# Fitting a two-helix minibinder to a Sulfurovum peptidylprolyl isomerase

The surface this binder covers on peptidylprolyl isomerase from Sulfurovum has three parts: a partly hydrophobic helix face, a lysine-rich loop, and the start of the helix that follows the loop. The binder is a 65-residue miniprotein that lays two helices across them.

Target: MKKSLLIATLSVLLSTSIYADSVVGSVNGMPIYKSEAENAVKMLTGGKQTYDNLTAEQKKGVVSIIAPSKLIAKSAKSDLSQKEQDAALSAFWMQKKASSMSVSDSEAKAVYEKLKAASKEQSKVPDFEKVKESIKMRIRQDKVIKSLMQNAKVVVN

Starting binder: SDDDDDDELEELKKEMTTIYLKILEAIEEATKKIKEEGAGSAAALQALPFFLFFLHQAFWGFIDS

In silico complex, binder last:
């Protein structure tokens, strides 16, 4: 598993697990918390180890894997505009929320048939089974948006 | 009255719908290969939902305009 993959995954875990906990290291004065280290160890070992059970050298390795993600996060917060940060948070939150929504094959098939009927060359469109999961994801996202909009007060000036 | 812009827009929507479905197929095929071969980075798998989200928003926004 490549370091860039681990860094992206660890960043996601860190954003969801911030509570009062101890510091196990730092990078440029930014603390690396034990909860971050435990999440990293859980991912790296498939849950077979805890951070506290690691050797000192292994603990250094874990901290060294987390450190780049802390630097990247700091740079992102400093360099990205508020619009860019909002877009990233919106996309990530939507992914997480939509993954818990259920969609039946019949719902997805109905959307597929409408898209196929609206396509230019129906004989050249992919079969339903080739696009089913992507269509389900679209429907999940639509359900999340509709749920948010049900309770929204929209004002135009 | 006859409006060439409306005809062109409708034809473009048909073309974009065909392209959209082909893109979805390509994404599902790539995702399947990454999972089956174990050759993909998890970064690629994590980025795919972001791409899909923006693709869905753009396509359906255009079609519904």
């Amino acid at each position: 598993m490549k370091k860039s993959l681990l860094i992206a995954t660890l960043s996601v875990l860190l954003s969801t697990s911030i509570y009062a906990d101890s510091v196990v290291g730092s990078v440029n004065g930014m603390p690396i918390y034990k909860s971050e280290a435990e999440n990293a160890v859980k991912m790296l070992t498939g849950g077979k180890q805890t951070y506290d059970n690691l050797t000192a050298e292994q603990k250094k390795g874990v901290v060294s894997i987390i450190a780049p993600s802390k630097l990247i996060a700091k740079s992102a917060k400093s360099d990205l505009s508020q619009k860019e940060q909002d877009a990233a948070l919106s996309a990530f939150w939507m992914q997480k929320k939509a993954s818990s929504m259920s969609v039946s094959d019949s719902e997805a098939k109905a959307v597929y048939e409408k898209l196929k009927a609206a396509s230019k060359e129906q004989s050249k469109v992919p079969d339903f089974e080739k696009v089913k999961e992507s269509i389900k994801m679209r429907i999940r996202q639509d359900k999340v948006i509709k749920s948010l909009m049900q309770n929204a007060k929209v004002v135009v000036n | 009255s006859d409006d060439d812009d409306d005809d062109e827009l409708e034809e473009l929507k048909k073309e974009m719908t065909t392209i959209y479905l082909k893109i979805l197929e390509a994404i599902e095929e790539a995702t399947k290969k990454i999972k089956e071969e174990g050759a993909g980075s998890a970064a690629a798998l994590q980025a795919l939902p972001f791409f899909l989200f923006f693709l869905h928003q753009a396509f359906w926004g255009f079609i519904d305009s």

At the outset, the binder's first helix follows the target from L115, past K120 and P126, to S134. Its second helix brings aromatic side chains to the target's A91, F92, M94, L115 and R138.

All structures and binding effects here are model predictions, and experiments might show something different. Each step mutates the parent, meaning the best design so far. Mutations always belong to the binder.

## 1. A39→E and P49→N

Binding is evaluated for A39→E with P49→N, and the pair is predicted to help. Position 39 makes no lasting target contact either way, and N49 rests against the target's Q95 as proline did. The gains are elsewhere on the second helix: Q46 reaches the target's F92, L52 reaches M137, and F53 reaches S90. Removing a proline may let the helix settle better, though the two mutations aren't tested separately. Both carry forward.

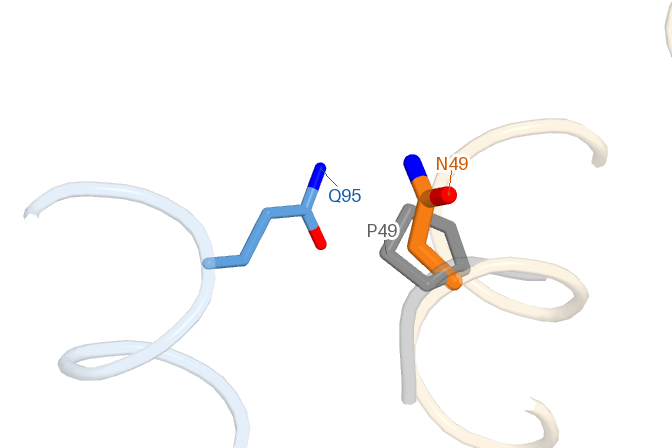
P49→N beside Q95, with the old side chain in gray, the new one in orange and target residues in blue. Each close-up shows one of several predicted models, with close polar atoms joined by dashes; the text goes by what most predictions agree on, which may be fewer bonds.

## 2. E28→D and H56→N

With E28→D and H56→N, predicted affinity rises. On the first helix, D28 keeps glutamate's hydrogen bonds to the target's K132, E133 and S134 backbone and to S134 itself, and adds contact with K130. A short carboxylate plausibly suits these exposed backbone groups at the start of a helix. On the second helix, N56 stays against the target's R138 but trades histidine's hydrogen bond to the S134 backbone for one to Q141. Either mutation could be responsible, and both join the parent.

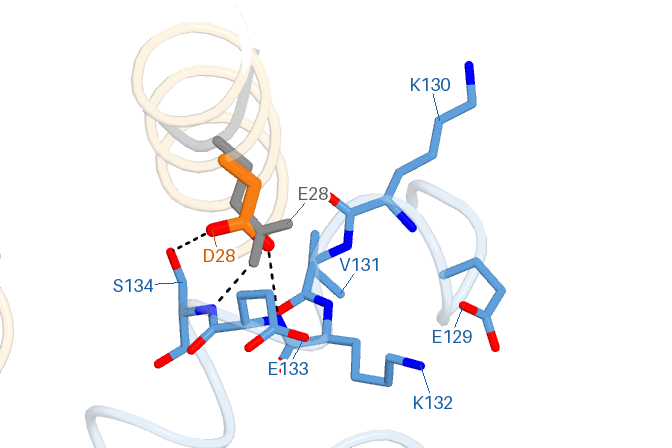
E28→D with target residues E129 through S134.

## 3. E25→N and F50→T

The predicted consequence of E25→N and F50→T is greatly weakened binding. The variant has no reliable modelled placement, so only the old contacts offer clues. E25 lay against the target's P126 and K130, while F50 covered A91 and F92. Small, polar threonine may cover that hydrophobic patch poorly, but the asparagine could contribute too. The parent stays.

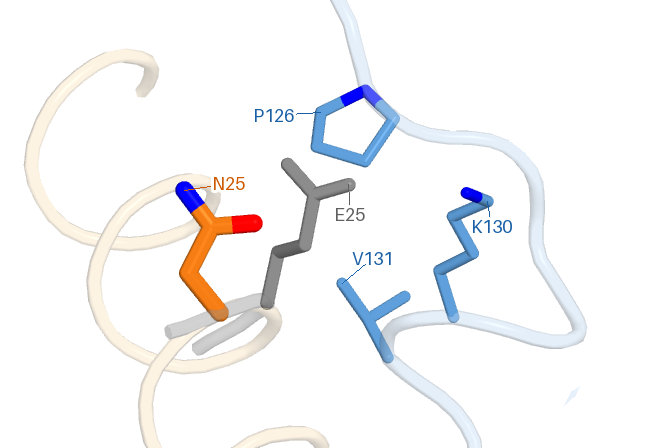
E25→N, overlaid on the parent's pose, near target P126, K130 and V131.

## 4. Y20→F and D28→G

The binder bearing Y20→F and D28→G falls far short of the parent in predicted binding, and its position on the target is uncertain. Y20, which leaned on the target's L115, loses only a hydroxyl. Glycine removes the whole side chain that bonded to the target's K132–S134 stretch, and it tends to loosen helices. That seems the larger disruption, though this pair can't establish it. Neither is kept.

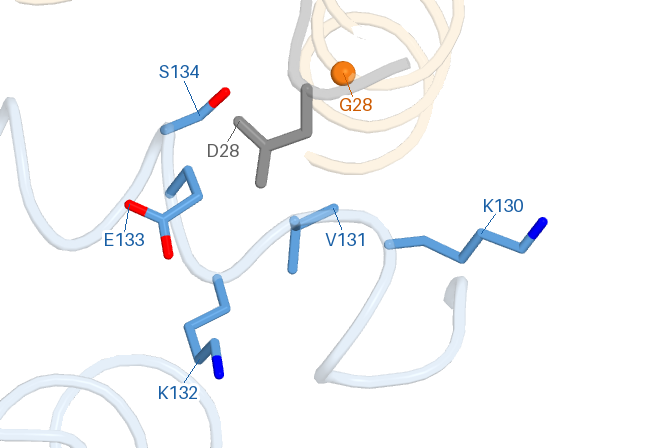
D28→G beside target residues K130 through S134.

## 5. K14→H and F54→M

The K14→H, F54→M variant is expected to be less able to bind. H14 keeps the backbone-to-backbone hydrogen bond with the target's K120 and adds a bond to the A118 backbone. M54, however, loses phenylalanine's hold on the target's A87 and A91. Nearby, the binder's F50 leaves F92, while F53 picks up Q141. A flexible methionine may sit less well than a ring on this alanine surface. The pair is dropped.

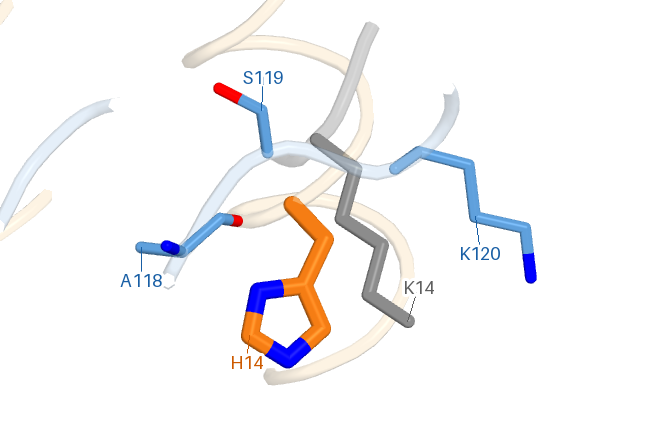
K14→H next to target A118, S119 and K120.

## 6. K14→Q and E15→W

For K14→Q with E15→W, computed affinity decreases relative to the parent. Locally little is lost: Q14 keeps the backbone bond to the target's K120, and W15 touches both K120 and E121. Farther away, the binder's Y20 and W60 both come off the target's L115. The bulky tryptophan may shift how the binder sits, but that is an inference. The parent is unchanged.

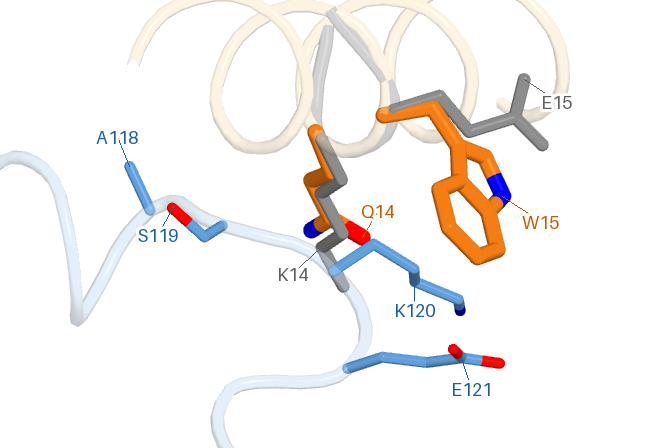
K14→Q and E15→W along target residues A118 through E121.

## 7. K14→R and E15→K

Testing K14→R with E15→K suggests that the pair neither helps nor hurts predicted binding. Both residues still lie against the target's K120, and R14 retains the backbone bond, which needs no particular side chain. Even a reversed charge at 15 is tolerated in this combination, despite the target's neighboring lysine. Neither mutation is adopted.

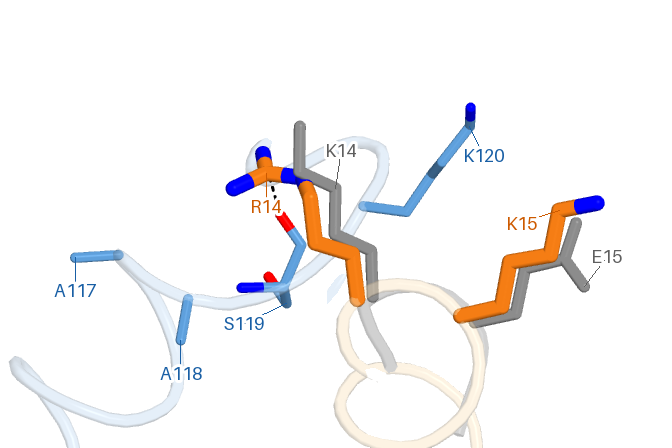
K14→R and E15→K along target residues A117 through K120.

## 8. I34→L and E39→P

With I34→L and E39→P, predicted affinity stays about where it was. Position 34 on the first helix has no lasting target contact with either side chain, and P39 on the second only grazes the target's M43. Both lie outside the main interface, which probably explains the indifference. The parent stays.

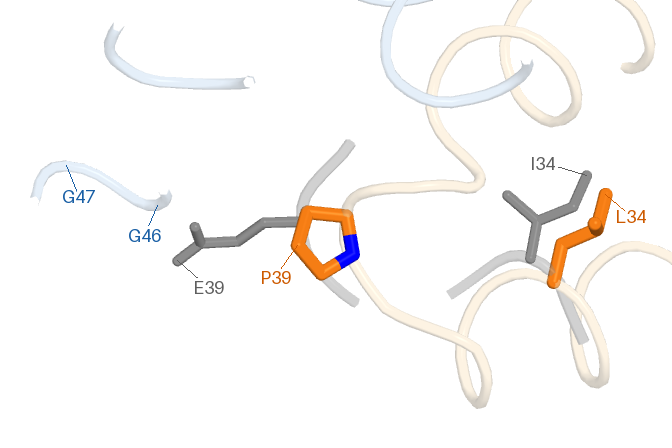
E39→P and I34→L, shown with target G46 and G47.

## 9. Q46→R and F53→A

Q46→R and F53→A together bring a large predicted loss of binding. R46 gives up glutamine's contact with the target's F92. F53 had covered the target's S90, A91 and M94, whereas alanine merely brushes Q141. The binder's F54 also leaves A87 and A91, and E11 leaves K120. Removing the ring probably opens a gap, although the arginine may share the blame. Both are discarded.

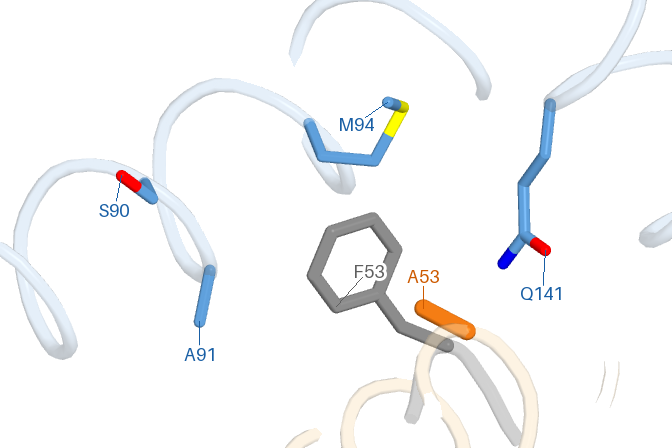
F53→A among target S90, A91, M94 and Q141.

## 10. E25→A and W60→Q

The binder carrying E25→A and W60→Q is predicted to perform much like the parent. Alanine still touches the target's P126 and K130, so a long acidic side chain seems optional at 25. Q60 replaces tryptophan's packing against the target's L115 and R138 with a hydrogen bond to R138, and the binder's Y20 bonds to R138 too. These polar contacts may offset the lost packing. The pair isn't carried forward.

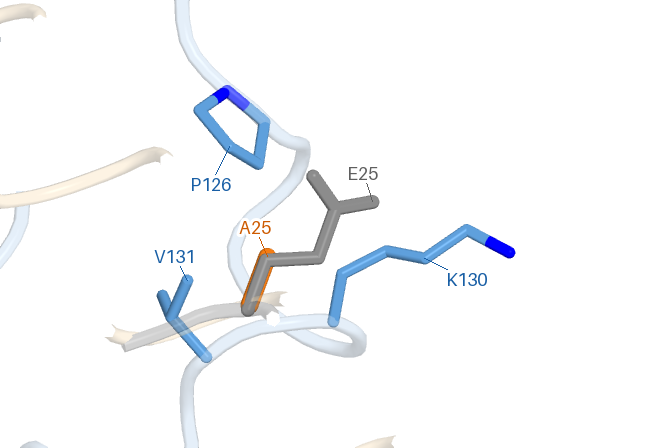
E25→A near target P126, K130 and V131.

## 11. F50→L and F59→H

The F50→L, F59→H variant is expected to be far less able to bind, and no dependable bound arrangement emerges. Two hydrophobic contacts change at once: F50 covered the target's A91 and F92, and F59 lay on L115. Leucine has a different shape from the ring, and histidine brings polarity to a greasy contact. Either could be costly, and the parent stands.

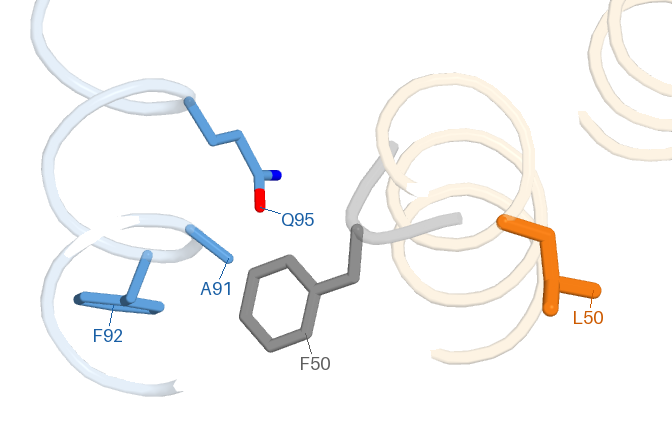
F50→L, overlaid on the parent's pose, beside target A91, F92 and Q95.

## 12. T17→N and F53→Y

For T17→N with F53→Y, predicted affinity is lower than the parent's. Y53 keeps phenylalanine's contacts with the target's S90, A91 and M94. N17 gains a hydrogen bond to the target's A118 backbone but loses threonine's contact with L115. The binder's Y20, F59 and W60 all leave L115 too, though Y20 gains a bond to R138. As in step 6, uncovering this leucine accompanies a setback, and the new bonds apparently don't compensate. Both mutations are dropped.

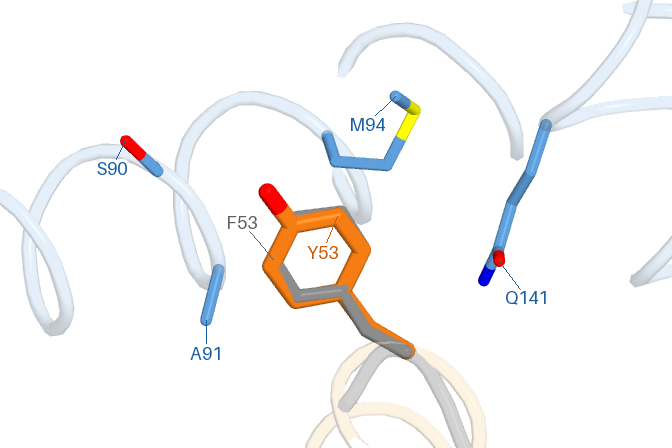
F53→Y among target S90, A91, M94 and Q141.

## 13. F50→I and F53→W

Evaluated together, F50→I and F53→W are predicted to help binding. I50 keeps the target's A91 and F92 and adds Q95, which the binder's N49 releases. W53 gives up S90 but holds A91 and M94 while reaching Q141 and I145. The larger ring thus spans two target helices, a plausible benefit, though its share can't be separated from isoleucine's. Position 50 evidently need not be aromatic. Both enter the parent.

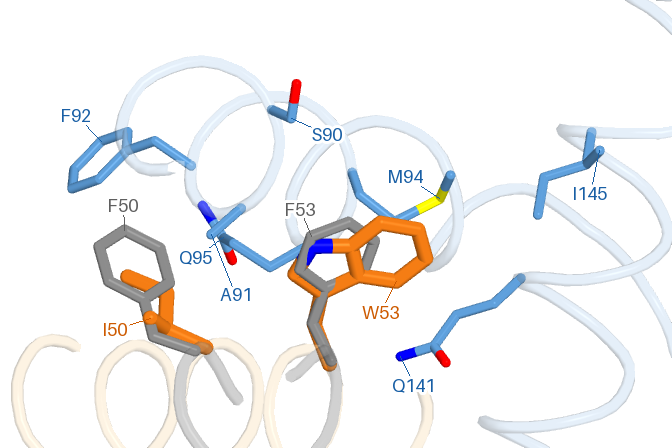
F53→W and F50→I with target A91, F92, M94, Q95, Q141 and I145.

## 14. L52→V and F54→N

With L52→V and F54→N, modelled affinity falls. L52 rested on the target's S134 and M137, but the shorter valine only skims M137 and Q141. F54 covered the target's A87 and A91, while polar N54 hardly reaches A91. Both positions seem to lose useful nonpolar contact, and neither mutation is kept.

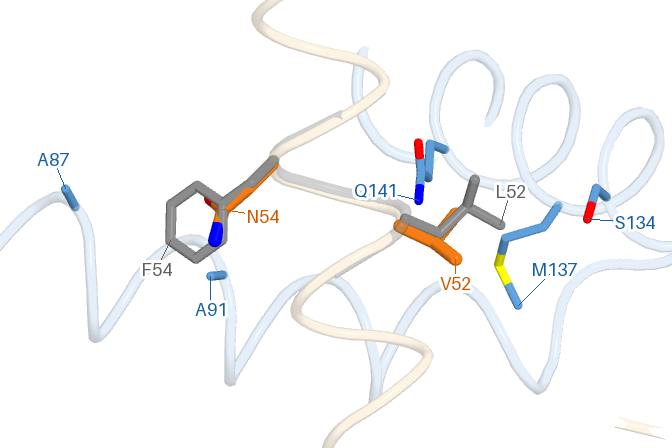
L52→V and F54→N with target A87, A91, S134, M137 and Q141.

## 15. E11→K and Q46→E

The expected result of E11→K and Q46→E is roughly preserved binding. K11 loses glutamate's salt bridge with the target's K120 and scarcely touches it. E46 keeps glutamine's contact with the target's Q95 but lets go of F92. These contacts at the edges of the site appear to contribute little. The parent remains.

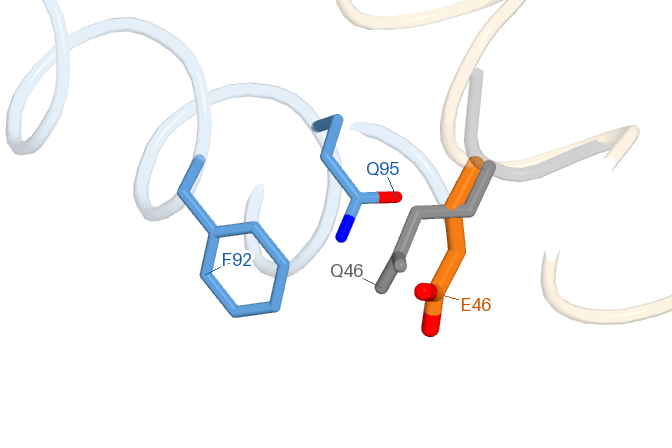
Q46→E beside target F92 and Q95.

## 16. K14→R and N56→V

The binder with K14→R and N56→V does far worse than the parent in predicted binding, with no trustworthy placement on the target. K14 held the target's K120 through its backbone, as arginine also did in step 7, in a different background. Suspicion therefore leans toward valine, which can't reproduce N56's hydrogen bond to the target's Q141 and puts a branched hydrophobic group beside R138. Both are set aside.

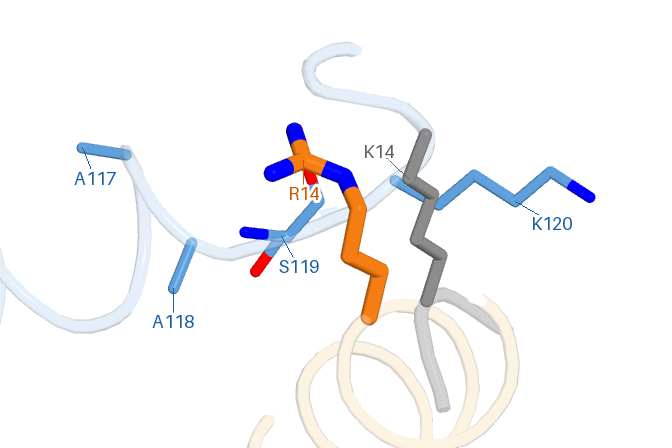
K14→R along target residues A117 through K120.

## 17. Y20→A and L52→I

Y20→A and L52→I are expected to leave the binder much less able to bind, and its placement is too uncertain to show new contacts. Alanine removes the ring that lay on the target's L115. Isoleucine branches close to the backbone, like valine in step 14, and may fit S134 and M137 less well than leucine. The two effects can't be separated, and the parent stays.

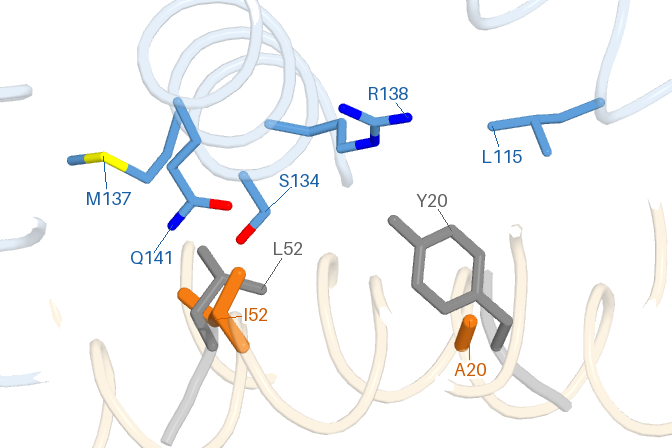
L52→I and Y20→A, overlaid on the parent's pose, with target L115, S134, M137, R138 and Q141.

## The best design and what this target wants

The best design comes from step 13 and carries E28→D, A39→E, P49→N, F50→I, F53→W and H56→N. It is predicted to bind far better than the starting binder, with a confidently modelled interface.

Final binder: SDDDDDDELEELKKEMTTIYLKILEAIDEATKKIKEEGEGSAAALQALNIFLWFLNQAFWGFIDS

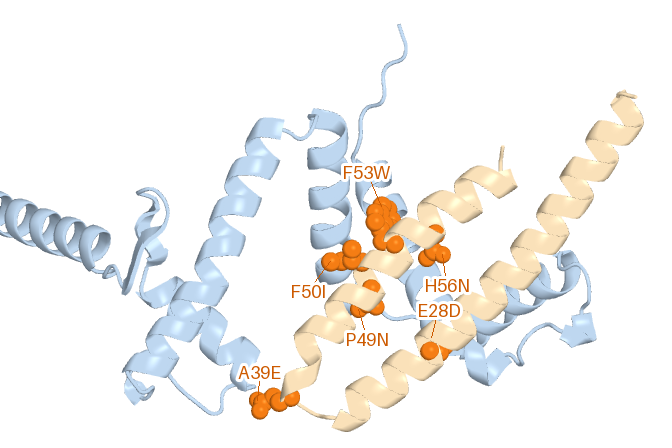
The final complex, with the target in pale blue, the binder in pale orange and side chains that differ from the start as orange spheres.

Because mutations came in pairs, the preferences of single positions remain inferences. The predictions favor broad hydrophobic cover of the target's A87–Q95 helix face: isoleucine at binder position 50, tryptophan at 53 bridging to Q141 and I145, and phenylalanine at 54. They also favor leucine at 52 against the target's M137, and keeping the target's L115 enclosed by the binder's T17, Y20, L21 and F59.

The favored polar anchors are short: aspartate at 28 for the target's K132–S134 backbone, and asparagine at 56 for its Q141. Binder positions 11, 34 and 39 look more permissive, and 25, 46 and 60 each tolerate at least one substitution.

The predictions argue against shrinking the hydrophobic side chains at 20 and 52–54, putting polar residues at 50, 54 or 59, removing the hydrogen-bonding groups at 28 and 56, or adding contacts to the target's loop at the price of uncovering L115.